# Designing a minibinder for a histidine kinase/HSP90-like ATPase domain-containing protein from Myxococcota

Target sequence: MDSDEALFELRFQPTVALVSTVRRFVTDFYREQFHDADVSHKLAMATHEMLENTVHYSIDRRSELVISLHRVSGQYVVTIQTKNRATEERLDKVRHALEEVVSAEDPEALYNQLVRRAAKRRDGGSGLGLGRIRAEADLALSYAIEGDTVVVTAEGRFQQRLASMLAMDS

Starting binder sequence: MDEALEIYEVELDDGRLEYVQYPGNVAAITFYDPDDDDDDDDDDAFLYIVRKNMSPDGAERLYDFALEFRRANR

All structures and binding effects here, however plausible, are computed predictions rather than measurements.

## Design 1: Asp13Pro + Ser55Thr + Gly58Gln + Phe69Leu

Problem: If the starting binder takes these substitutions, is it predicted to hold the target more firmly?

Solution: Yes, more firmly. The starting binder has no reliable pose, but now its helix docks. Gln58 hydrogen-bonds to target Glu32, and Leu69 rests against target Leu10, Leu18 and Thr21, a largely nonpolar patch that should suit leucine. Pro13 and Thr55, both in loops, make no lasting contact. No single substitution can claim the gain, and all four enter the template, the best design so far.

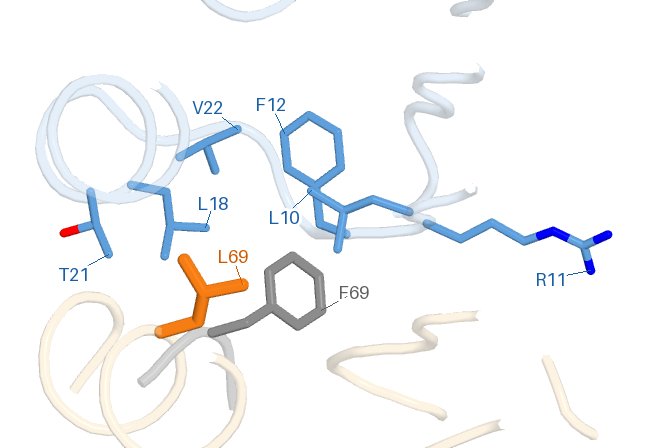
Phe69Leu near target Leu10, Leu18 and Thr21, with the old side chain gray, the new one orange and target residues blue. In every panel, a dashed line is a polar contact in that particular model; the discussion ignores those that don't recur across predictions.

## Design 2: Val26Asp + Asn73Ser

Problem: True or false: relative to the template, this pair is predicted to favor binding.

Solution: True. The contacts do not explain why: binder strand position 26 has no stable contact with either side chain, and helix residue Ser73 lies against target Leu18 as asparagine does. Both substitutions carry forward.

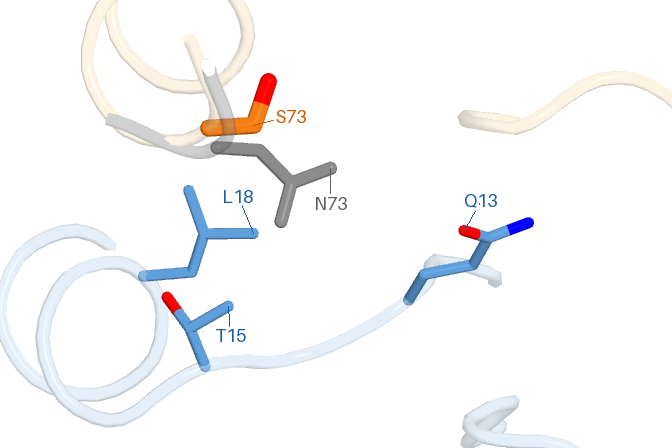
Asn73Ser beside target Gln13, Thr15 and Leu18.

## Design 3: Ala45Ser + Leu47Phe + Arg61Tyr + Leu69Ser

Problem: What verdict describes the predicted effect on binding?

Solution: Decline. It is steep, and no dependable pose remains. Tyrosine cannot reproduce the salt bridge from binder Arg61 to target Glu32, and small, polar serine is a poor stand-in for Leu69 against target Leu10 and Thr21. Either could matter, as could altering Ala45, whose backbone bonds to target Arg62, or the lightly engaged Leu47. The template stays.

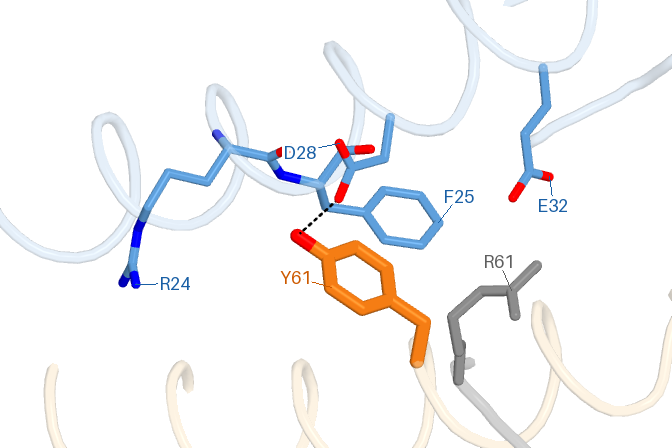
Arg61Tyr near target Arg24, Phe25, Asp28 and Glu32.

## Design 4: Asp44Tyr + Phe65Tyr

Problem: Does this pair make the modelled binder bind better?

Solution: No, predicted binding is far worse, and the pose becomes uncertain. In the template, loop residue Asp44 only grazes target Arg62, whereas helix residue Phe65 nestles among target Phe8, Thr21, Val22 and Phe25. A hydroxyl may be costly in that greasy pocket, though Tyr44 could also contribute. Neither is kept.

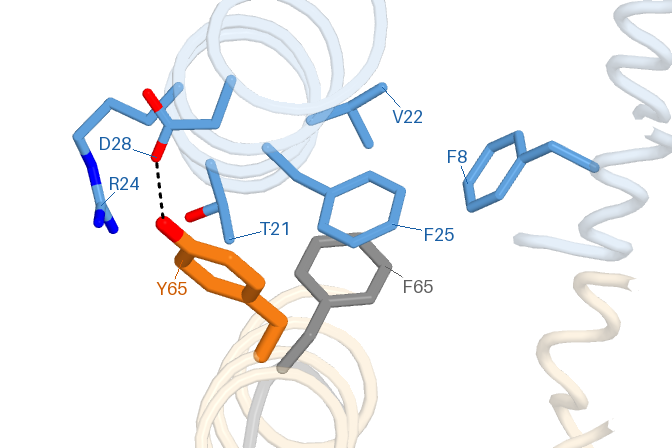
Phe65Tyr among target Phe8, Thr21, Val22 and Phe25.

## Design 5: Phe65Met + Ser73Asp

Problem: Is this pair expected to favor binding or disfavor it?

Solution: It strongly disfavors predicted binding, leaving no reliable placement. Methionine is hydrophobic but lacks the flat ring that binder Phe65 sets against target Phe8 and Phe25, so shape may matter too. Asp73 also puts a charge where serine meets target Leu18. The two effects cannot be separated, and both substitutions are dropped.

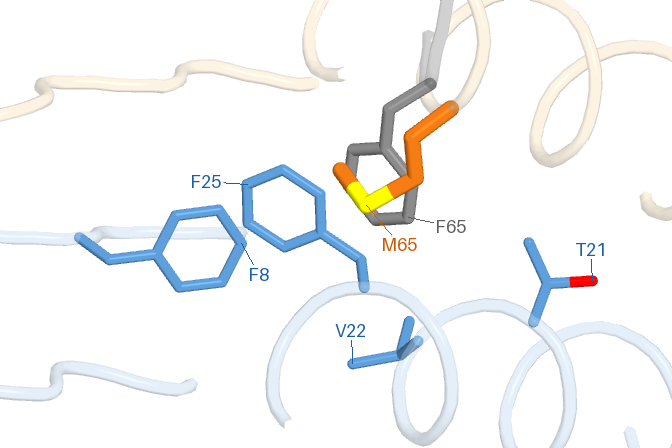
Phe65Met facing target Phe8, Thr21, Val22 and Phe25.

## Design 6: Glu68Asp + Ser73Trp

Problem: Is this variant predicted to bind more tightly than the template?

Solution: No, predicted binding is weaker. On the binder helix, Glu68 leans on target Thr21 and forms a salt bridge with target Arg24. Aspartate, one carbon shorter, loses the bridge and only brushes Thr21. Trp73 touches target Gln13 as well as Leu18, but the lost reach at 68 may outweigh that. The template stands.

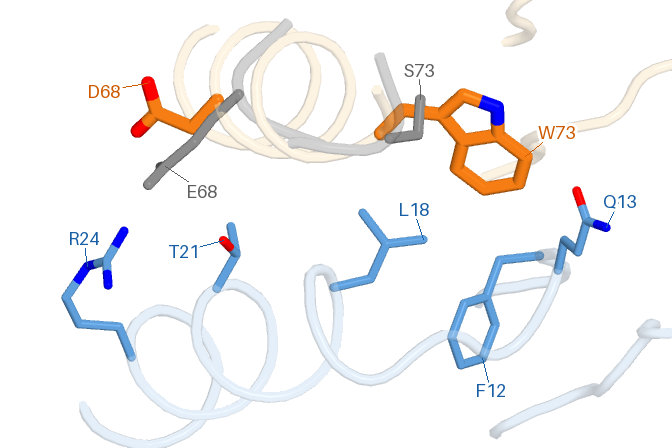
Glu68Asp and Ser73Trp near target Gln13, Leu18, Thr21 and Arg24.

## Design 7: Tyr48Arg + Arg51Gln + Phe65Arg + Ala72Leu

Problem: With these substitutions, would the modelled binder grip more firmly?

Solution: No, less firmly. The pose shifts, with the binder's pairing strand slipping by two residues. Position 48 bonds to the backbone of target Glu9 instead of Arg11, which binder Phe46 takes over. Binder Val50 and Lys52 lose their backbone bonds, and Ile49 leaves target Leu10.

Gln51 trades contacts with target Phe29 and Glu32 for a hydrogen bond to Gln33. Arg65 retains target Phe25 and pairs with Asp28 but abandons the rest of the pocket, while Leu72 settles on target Thr21. These new contacts apparently fail to repay the losses, and nothing carries forward.

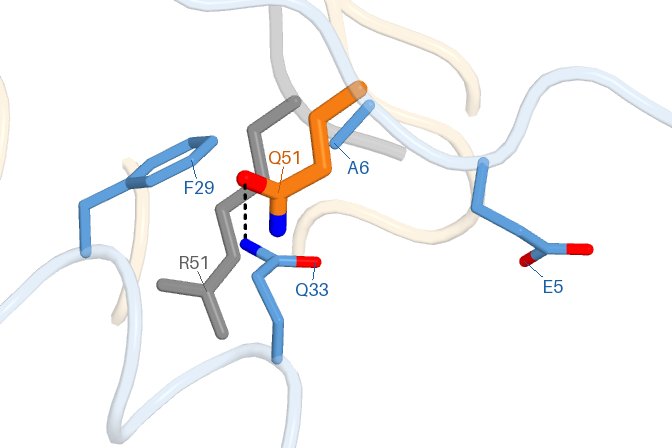
Arg51Gln near target Phe29 and Gln33, with the old binder laid onto the new pose.

## Design 8: Phe46Trp + Leu47Phe + Leu69Ala + Ser73Glu

Problem: True or false: this set improves predicted binding over the template.

Solution: False; predicted binding falls. On the strand, Trp46 remains peripheral and Phe47 presses on target Leu10. On the helix, Glu73 meets target Phe12 and bonds to the Gln13 backbone, while binder Ala72 gains contacts with target Thr15, Ala17 and Leu18. But Ala69 loses target Leu10 and only skims Leu18 and Thr21, plausibly underfilling the patch. The set is discarded.

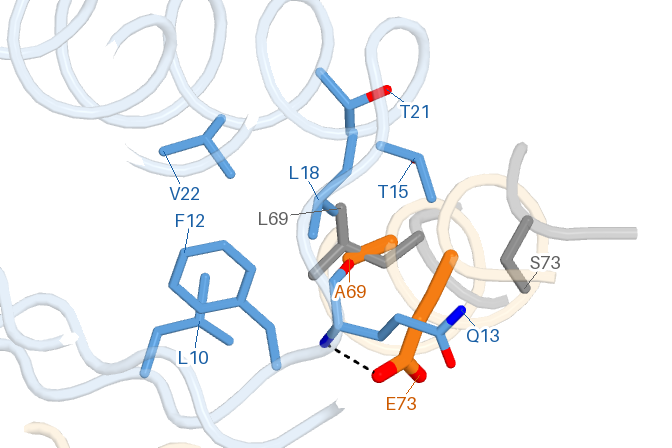
Leu69Ala and Ser73Glu near target Leu10, Phe12, Gln13, Leu18 and Thr21.

## Design 9: Val50Tyr + Lys52Leu

Problem: What happens to predicted binding?

Solution: Decline. Both binder strand positions keep their backbone bonds, to target Glu9 and Leu7 respectively. Tyr50 even joins residue 52 against Leu7, and binder Tyr48 adds contact with Glu9. These contacts do not account for the drop, and the template is unchanged.

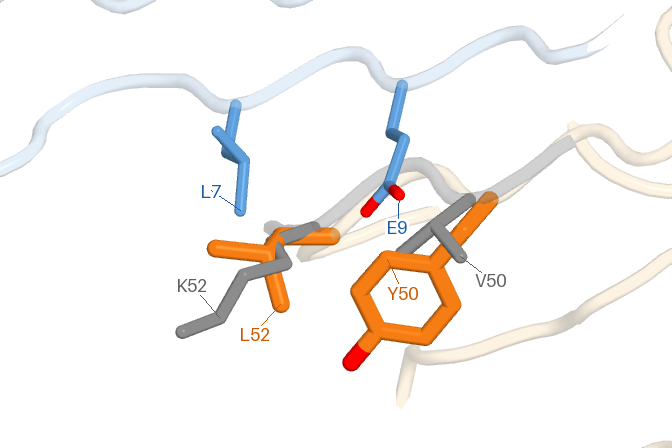
Val50Tyr and Lys52Leu opposite target Leu7 and Glu9.

## Design 10: Ala72Lys

Problem: Does this substitution help the binder bind in the model?

Solution: Yes, predicted binding goes up. Near the end of the binder helix, alanine only grazes target Ala17, Leu18 and Thr21. The longer lysine hydrogen-bonds to Thr21, which seems to outweigh placing a positive charge near target Arg24. Lys72 joins the template.

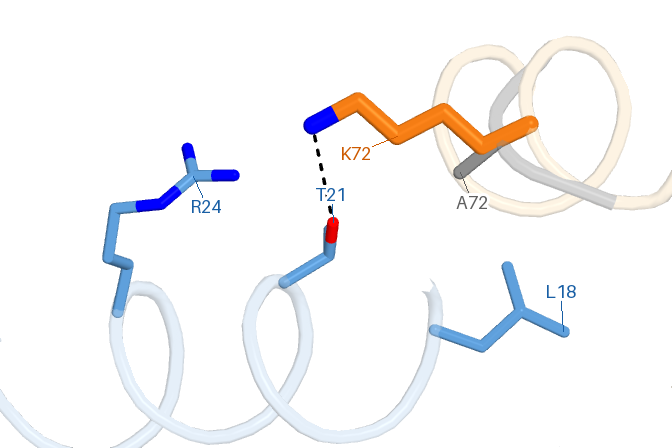
Ala72Lys near target Leu18, Thr21 and Arg24.

## Design 11: Leu47Trp + Leu69Arg

Problem: Does the prediction favor this pair or disfavor it?

Solution: It disfavors it heavily, and no trustworthy pose emerges. Arginine brings a charge where binder Leu69 sits against target Leu18 and Thr21, probably a poor match. Tryptophan may also crowd strand position 47, which only brushes target Arg11 and Phe12 in the template. Neither is retained.

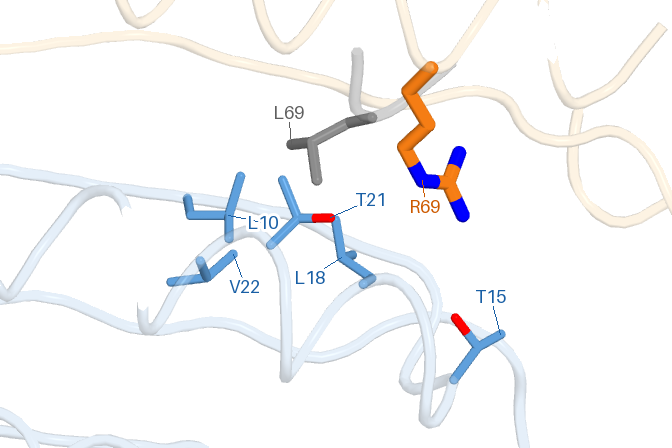
Leu69Arg facing target Leu10, Leu18, Thr21 and Val22.

## Design 12: Phe46Leu + Leu47Ile

Problem: Is this variant expected to bind more tightly than the template?

Solution: Yes, it is predicted to bind more tightly. Both binder strand residues still touch lightly around target Arg11 and Phe12. Leu46 no longer reaches target Leu18, Ile47 now brushes Leu10, and binder Leu69 regains contact with Leu10. Isoleucine's preference for strands, or a better-seated helix, may help. The pair carries forward.

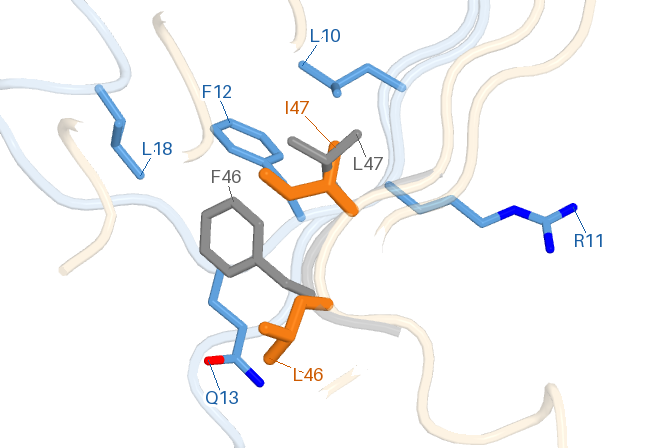
Phe46Leu and Leu47Ile along target Leu10, Arg11, Phe12 and Gln13.

## Design 13: Val50Asp

Problem: Given this substitution, would the binder be expected to hold on more firmly?

Solution: No, far less firmly. The backbone bond to target Glu9 survives, but the aspartate sits close to that residue's negative charge, and binder Ser73 loses target Leu18. Repulsion is a likely cause, perhaps compounded by aspartate's poor fit to strands. Val50 stays.

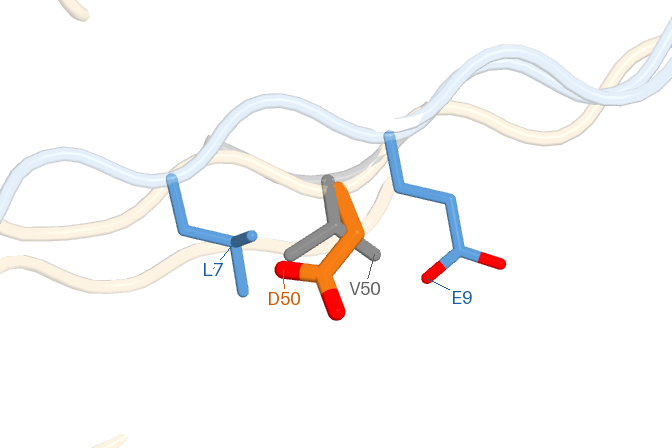
Val50Asp beside target Leu7 and Glu9.

## Design 14: Lys52Ala

Problem: True or false: this substitution is predicted to favor binding.

Solution: False; it disfavors predicted binding. Like lysine, binder Ala52 bonds to the backbone of target Leu7 and lies against that residue, so the contacts offer no explanation. Design 9 also replaces this lysine and declines, hinting that its charge or length helps. Lys52 stays.

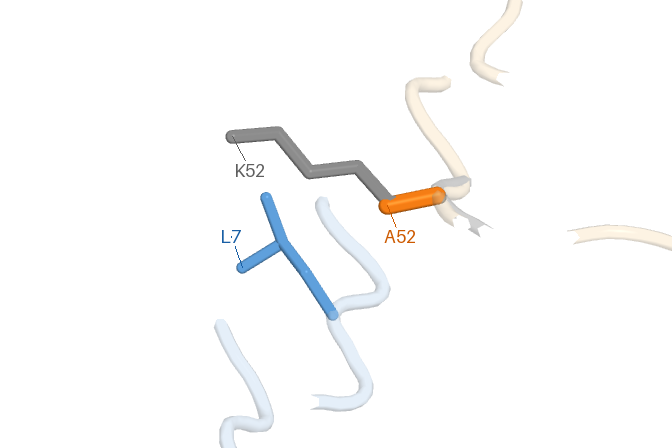
Lys52Ala against target Leu7.

## Design 15: Arg51His + Leu62Lys + Glu68Gln + Leu69Phe

Problem: Which verdict sums up the computed change in binding?

Solution: Decline. The loss is large, with no secure pose. His51 and Gln68 give up the charges behind salt bridges to target Glu32 and Arg24. Lys62 puts a charge where leucine meets target Phe25, and Phe69 restores the bulkier starting residue. Any of these could contribute, and none is kept.

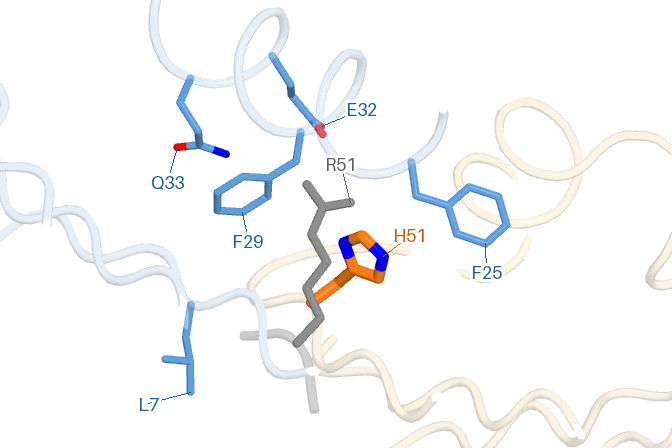
Arg51His near target Phe29, Glu32 and Gln33.

## Design 16: Ala45Gly + Val50Ile + Arg51Ile + Glu68Trp

Problem: Does this set give better modelled binding?

Solution: No, predicted binding is much worse. Gly45, like alanine, grazes target Arg62, and Ile50 keeps its backbone bond while adding contact with target Glu9. Ile51 exchanges target Phe29 and Glu32 for Phe8, and Trp68 keeps target Thr21 but loses Arg24. Losing two salt bridges is the likeliest explanation. The template stays.

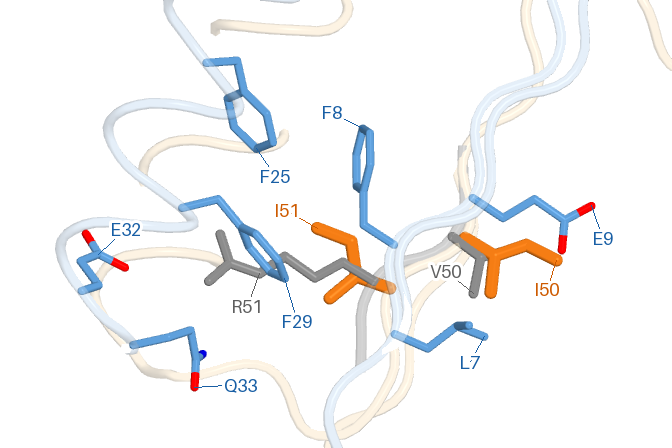
Val50Ile and Arg51Ile near target Phe8, Glu9, Phe29 and Glu32.

## The resulting binder

Design 12 is the best overall, with a confidently modelled interface and far better predicted binding than the start. It carries Asp13Pro + Val26Asp + Phe46Leu + Leu47Ile + Ser55Thr + Gly58Gln + Phe69Leu + Ala72Lys + Asn73Ser.

Final sequence: MDEALEIYEVELPDGRLEYVQYPGNDAAITFYDPDDDDDDDDDDALIYIVRKNMTPDQAERLYDFALELRRKSR

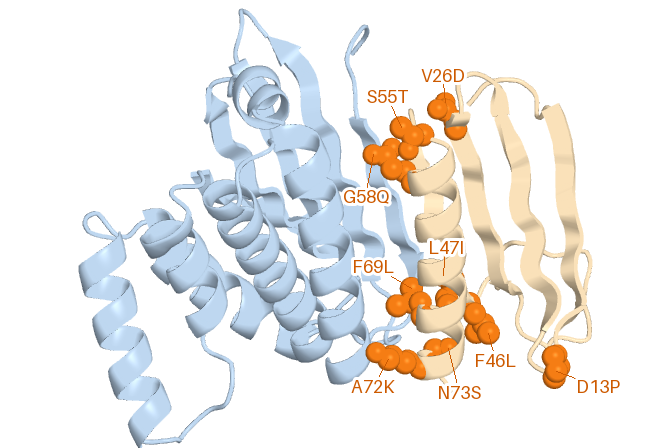
The final complex, with the target pale blue, the binder pale orange and side chains that differ from the start as orange spheres.

## What this target wants

The predictions favor a strand paired along the target's edge, with binder Tyr48, Val50 and Lys52 bonding to the backbones of target Arg11, Glu9 and Leu7. Hydrophobic Ile49 covers target Phe8 and Leu10, and medium-sized aliphatic residues suit binder positions 46 and 47.

They also favor a nonpolar helix face: binder Leu62 on target Phe25, Phe65 in the pocket of target Phe8, Thr21, Val22 and Phe25, and Leu69 on target Leu10, Leu18 and Thr21. Long polar side chains line the rim. Binder Arg51, Gln58 and Arg61 engage target Glu32, binder Glu68 reaches target Arg24, and binder Lys72 bonds to target Thr21.

The predictions disfavor a negative charge at binder position 50 and trimming Lys52 to alanine. Designs that replace Phe65 or Leu69, or remove those salt bridges, also fare worse, though that evidence comes only from combined substitutions.